A lone tryptophan sits in a loop of the target site, near hydrophobic side chains and an exposed strand edge. The target is the MTTase N-terminal domain of tRNA-2-methylthio-N(6)-dimethylallyladenosine synthase from Frankia alni, and the binder is a nanobody.

Target sequence: RSYEVRTFGCQMNVHDSERLSGLLESAGYVPAPPGSEADVVVFNTCAVRENADNRLYGNLGQLVPVKKGHPGMQIAVGGCLAQKDRSTILDRAPWVDVVFGTHNLHRLPVLLERARH

Starting nanobody: EVQLVESGGGVVQPGGSLRLSCAASGFTIGDTAMYWYRQAAGIERELIASILYYGATDYVKSVKGRFTISRDNSENTMYLQMNSLRAEDTGLYYCAKLRPRFDDGVYVGPDREYYWGQGTLVTVSS

Predicted complex (target, then binder):
């Protein structure tokens, strides 16, 4: 299965995005080719600036029709914003399959498998 | 505390119209995806319409073009305008909001729960 990590927020999120990629590849996922639709899209978020939140929800909204046309596609949201505002994410973007906080990064492959069933 | 209260149901002839209301409290309806479900006797609840926080709407095929979901954020109220009603539209109508459950700070999607109202009855009969 292919994956993509999208990073939103502060510069520190880049290191967590690299950790997420490493965890997924260790579990047998492969990076999605540029321009292709990934089977799993992981949003790594931090609520550092107001317009970063708007970009997150705009990006999530663009995936509504993509997910509708891609059966089995999963969307996961993690990071500082998912830790702090986890209910708001689901109020606004109920098509998200997994929300996980910063302490649960290492669990992502297991959580994705649980969400499939 | 999240509460949803439906109203506006009643008895109407085929081809008639009704407007349902869902008064919400405990959250801001304009920041939240909202849903209308209906339930005919002996059948599971059926999703019929949704509205996302930014206003995008979706409908099941059986009501598309006849029903319109809308909201008034200043009144914290969602509506369902039902036109060209048919006998098969008879049932108990519910508004709903996702009730996410977090285990150890994690949400995993298949276990979707909702907050529900008590429902409002719509009867379409000649």

Every structure and binding outcome here is a computed prediction, with nothing measured experimentally. Numbering is sequential along each chain, without an antibody scheme. Each round makes substitutions in the template, the best binder so far.

## Round 1

Problem: Binder Y53 touches target R92, F102 lies against target R86, S87, L90 and V99, and Y107 meets target L90, D97 and V99. Is Y53E+F102Y+Y107H predicted to be enhancing, neutral or detrimental?

Solution: Strongly detrimental. No reliable complex emerges, so the template stays. More polar rings may suit the hydrophobic patch poorly, but Y53E could also be responsible.

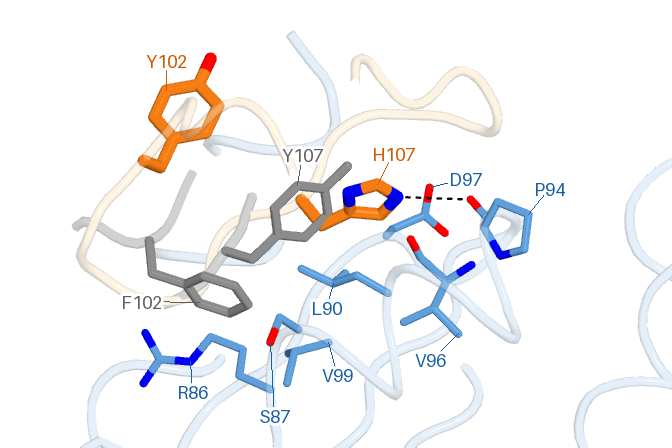
Y107H and F102Y near target L90 and V99, with old side chains gray, new ones orange and target residues blue. The close-ups each come from a single predicted structure, whose polar contacts are dashed; the text follows the consensus of the predictions, so the two can differ.

## Round 2

Problem: Binder F102 and Y107, both in CDR3, share target L90 and V99. Does F102W+Y107I strengthen the modelled hold?

Solution: Yes, and this becomes the template. W102 reaches target Q83, R86 and G101. I107 covers target S87, L90 and V99, keeping the backbone hydrogen bond to V99, while binder G105 gains one to target G101. The larger ring and compact isoleucine may divide the surface more effectively.

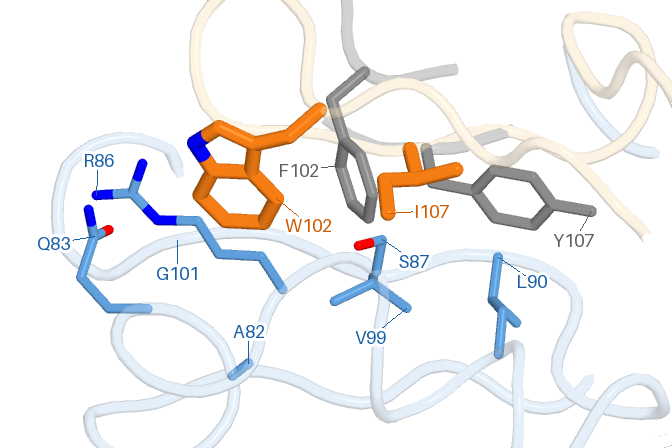
Y107I and F102W with target Q83, R86, L90 and V99.

## Round 3

Problem: Binder W102 rests on target Q83, R86 and G101, V108 on target L111, R114 and A115, and P110 on target A115 and H117. In what direction, if any, does W102I+V108F+P110V move predicted binding?

Solution: Sharply downward. F108 adds target V98 and V110 touches target D97 and A115, but I102 finds no lasting partner. Losing the broad tryptophan ring is a plausible cause.

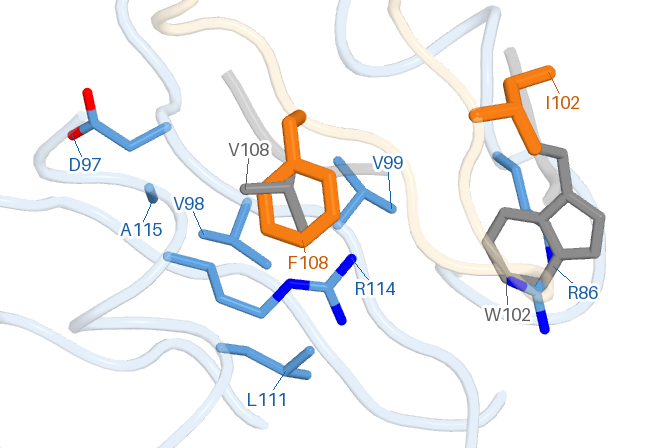
V108F and W102I with target R86, V98 and L111.

## Round 4

Problem: Binder D31 grazes target D91 and R92, P100 touches target S87 and L90, and R112 hydrogen-bonds to the target backbone at P94 and V96. How would you classify D31E+P100Q+R112V?

Solution: Detrimental to predicted affinity. E31 forms a salt bridge with target R92, but Q100 keeps only target L90 and V112 disengages. The lost hydrogen bonds and proline rigidity may outweigh the new bridge.

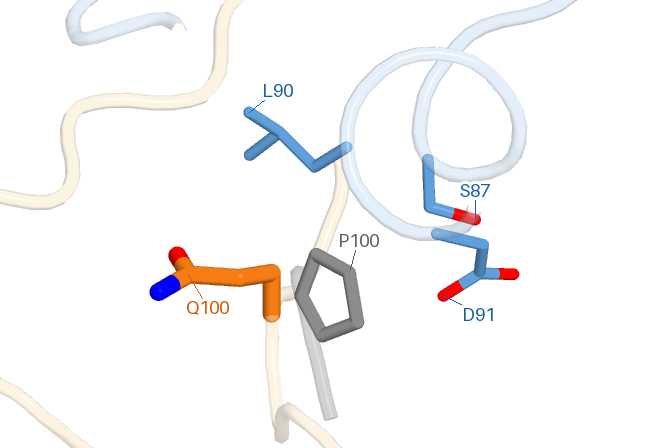
P100Q beside target S87, L90 and D91.

## Round 5

Problem: Binder T32, in CDR1, touches target D91, and V108 leans on target L111, R114 and A115. Does T32H+V108I tighten the grip?

Solution: No, predicted binding weakens. H32 hydrogen-bonds to target D91 and I108 adds target V98, yet binder A33 loses its backbone pairing with target D91 and its contact with P94. The bulkier histidine may displace CDR1.

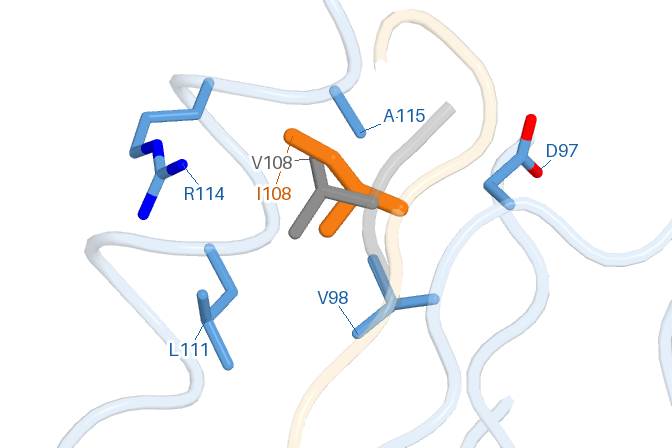
V108I among target V98, L111, R114 and A115.

## Round 6

Problem: Binder I107 covers target S87, L90 and V99, while D111 forms a salt bridge with target R114. Which way, if any, does I107Y+D111I move binding?

Solution: Slightly downward in the prediction. Y107 trades target S87 for D97, I111 has no steady partner, and binder W102 loses target Q83. Tyrosine may crowd the tryptophan, though the missing bridge could also matter.

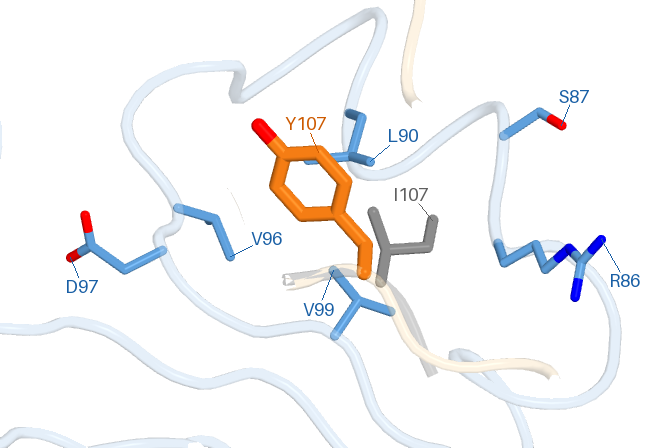
I107Y with target S87, L90, D97 and V99.

## Round 7

Problem: Binder G109 pairs backbones with target D97, and R112 touches target L90 and bonds to the backbone of P94 and V96. Is G109K+R112W enhancing, neutral or detrimental?

Solution: Neutral, as modelled, so the template stays. K109 adds a salt bridge to target D97 but approaches the like-charged target K67. W112 keeps only target L90. Gains and losses may cancel.

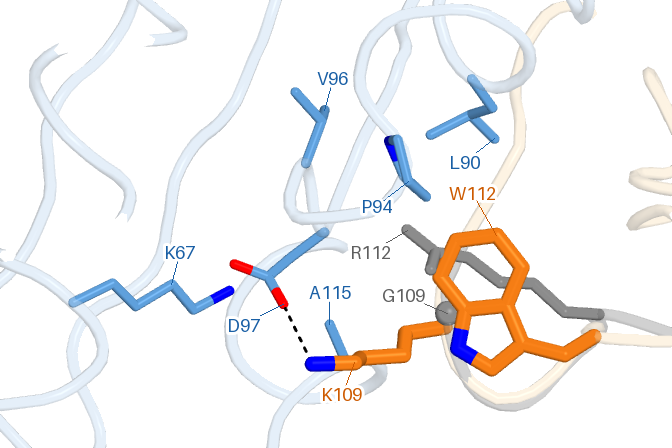
G109K and R112W near target K67, L90 and D97.

## Round 8

Problem: Binder D58 pairs with target K68, W102 contacts target Q83, R86 and G101, and V106 nestles among target F100, N104, R107 and L111. Does D58E+W102D+V106E strengthen binding?

Solution: No, predicted binding is far weaker, with no dependable placement. Carboxylates are costly to remove from water, so they probably make poor replacements for two hydrophobic contacts.

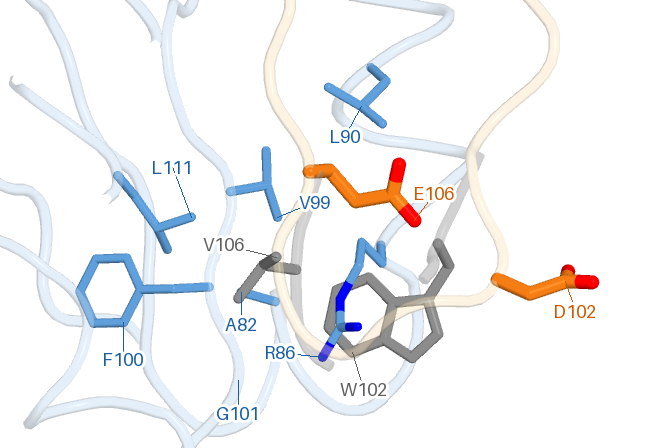
V106E and W102D with target R86, F100 and L111.

## Round 9

Problem: Binder A33 pairs backbones with target D91 and touches P94, V106 sits against target F100 and L111, and I107 against target L90 and V99. Where does A33S+V106G+I107Y take predicted binding?

Solution: Far downward, and no clear arrangement emerges. I107Y accompanies only a slight loss in round 6, so suspicion falls on the others, especially glycine, which removes a side chain and loosens the loop.

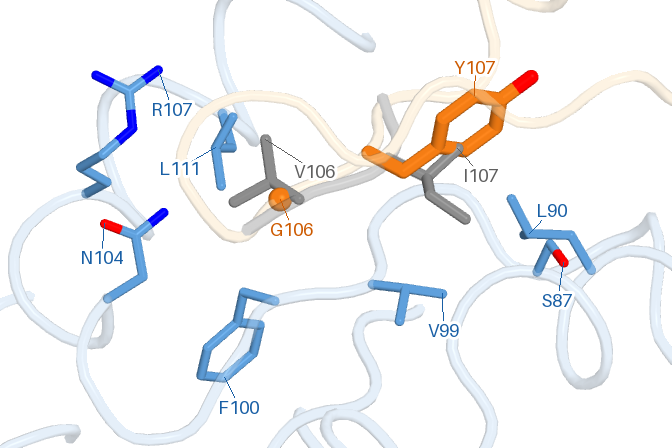
I107Y and V106G with target L90, V99, F100 and L111.

## Round 10

Problem: Binder D31 brushes target D91 and R92, T32 touches target D91, and V106 meets target F100, N104, R107 and L111. Does D31W+T32R+V106Q count as enhancing, neutral or detrimental?

Solution: Strongly detrimental in the prediction, leaving no trustworthy contacts. A polar amide at 106 or extra bulk in CDR1 could each be responsible.

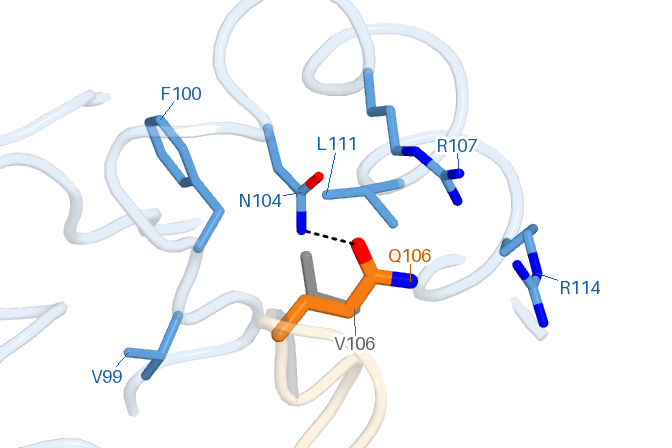
V106Q among target F100, N104, R107 and L111.

## Round 11

Problem: Binder Y53 lies on target R92, P110 touches target A115 and H117, and D111 pairs with target R114. Does Y53W+P110Y+D111A improve the hold?

Solution: No, expected binding is much weaker, and the binder's position is uncertain. The larger rings may not fit, but there are no contacts to confirm it.

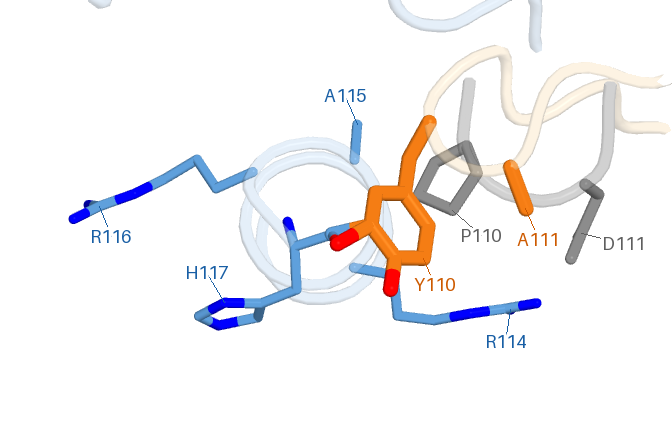
P110Y and D111A near target R114, A115 and H117.

## Round 12

Problem: Binder W102 covers target Q83, R86 and G101, D104 forms a salt bridge with target R107, and V106 contacts target F100 and L111. In what direction, if any, does W102E+D104S+V106E shift binding?

Solution: Steeply downward, as computed, with no convincing complex. As in round 8, nearby target arginines apparently cannot compensate for acids replacing hydrophobic side chains. Removing the D104 bridge may add to the damage.

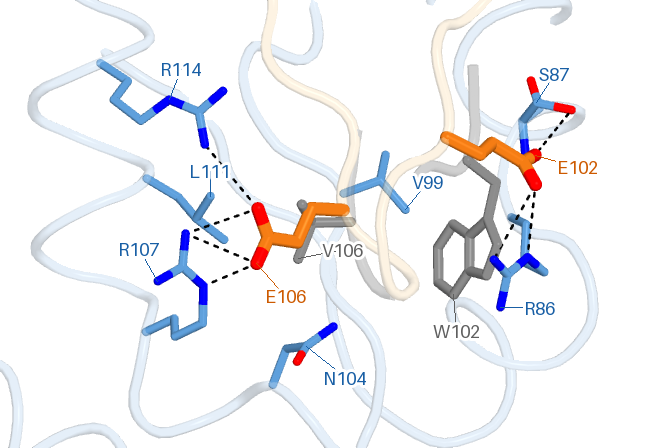
V106E and W102E with target R86, R107 and L111.

## Round 13

Problem: Binder G30 has no steady partner, G109 pairs backbones with target D97, and R112 contacts target L90, P94 and V96. How would you classify G30S+G109R+R112W?

Solution: Slightly enhancing for predicted affinity, giving a new template. R109 keeps the backbone bond and adds a salt bridge to target D97, despite nearby target K67. W112 rests on target L90 and V96, and S30 stays free. Arginine may suit this spot better than round 7's lysine, though G30S could act indirectly.

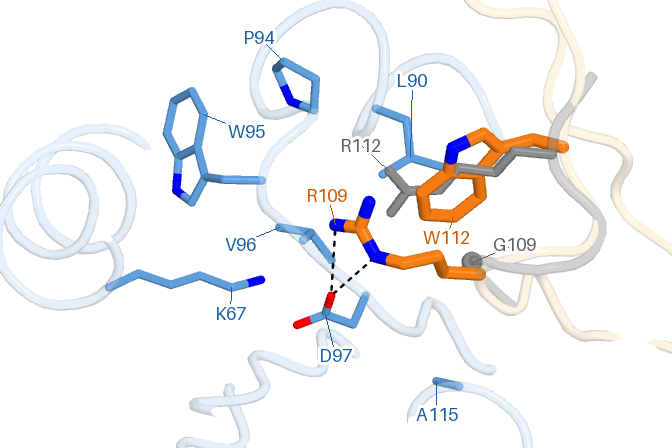
G109R and R112W with target K67, L90, V96 and D97.

## Round 14

Problem: Binder I29 and A56 make no lasting target contact, while D111 pairs with target R114. Does I29F+A56D+D111S strengthen binding?

Solution: Yes, predicted binding strengthens, and all three join the template. None of the new side chains holds the target, so their contacts do not explain the gain. Binder D31 does gain packing and a backbone hydrogen bond with target R92, perhaps because F29 reshapes CDR1.

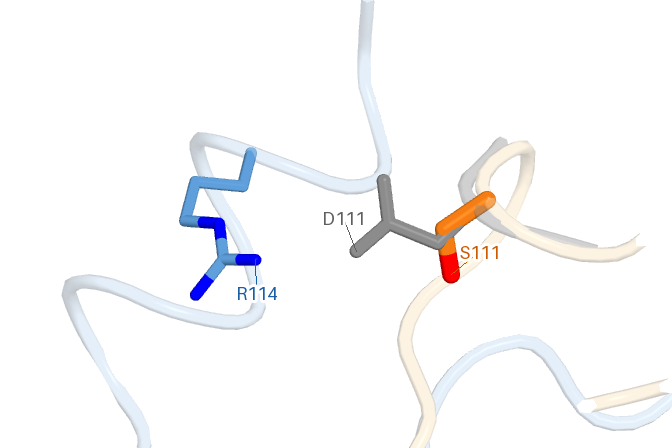
D111S beside target R114.

## Round 15

Problem: Binder T32 touches target D91, and I107 lies across target S87, L90 and V99. Which way, if any, does T32K+I107Y move binding?

Solution: Far downward in the prediction, without a reliable complex. Lysine might seem to suit target D91, but histidine, arginine and lysine at 32 all appear in losing designs. Space there may be limited, although none is tested alone.

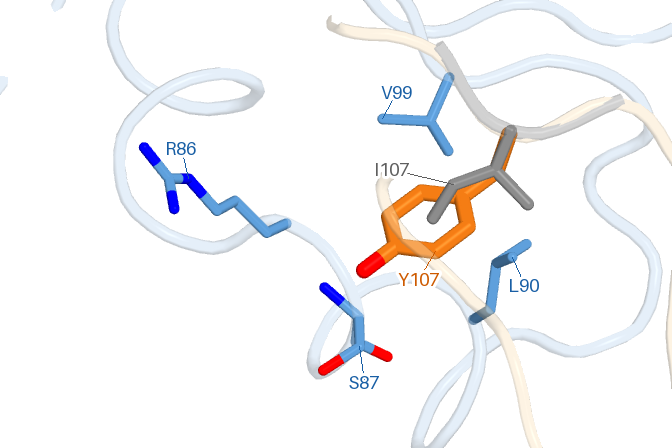
I107Y near target R86, S87, L90 and V99.

## What the target wants

The best design comes from round 14 and is predicted to bind far better than the start. It carries I29F+G30S+A56D+F102W+Y107I+G109R+D111S+R112W.

Final nanobody: EVQLVESGGGVVQPGGSLRLSCAASGFTFSDTAMYWYRQAAGIERELIASILYYGDTDYVKSVKGRFTISRDNSENTMYLQMNSLRAEDTGLYYCAKLRPRWDDGVIVRPSWEYYWGQGTLVTVSS

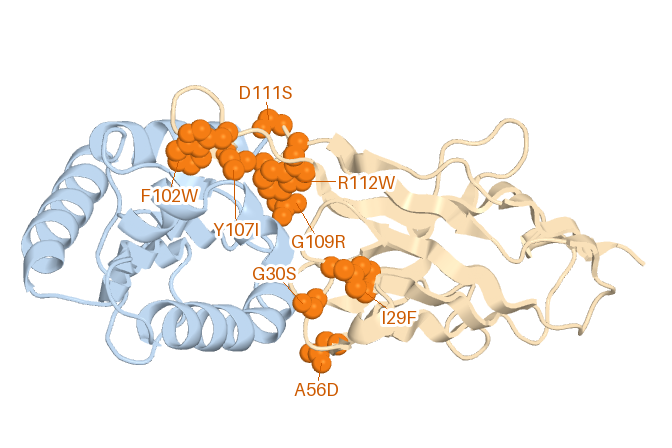
The whole final complex, with the target pale blue, the binder pale orange and side chains that differ from the start as orange spheres.

The predictions favor an interface carried mainly by CDR3. They prefer tryptophan at binder 102 against target Q83 and R86, valine at 106 against target F100 and L111, and isoleucine at 107 over target L90 and V99. Binder V108, P100 and P110 complete this packing, while backbone hydrogen bonds join binder 105, 107 and 109 to target G101, V99 and D97.

Complementary charges surround this core: binder D31, D58, K97, D104 and R109 pair with target R92, K68, D91, R107 and D97, respectively. The bridge to target R114 appears dispensable. Small residues at binder 32 and 33 seem to preserve the fit against target D91, and binder L52 covers target P94 and W95.

The predictions disfavor acids or isoleucine at binder 102, polar residues or glycine at 106, bulk at 32, and replacing either proline. Because substitutions always come in groups, these preferences remain inferences. Extra contacts alone do not ensure better predicted binding, especially when existing packing or backbone bonds are lost.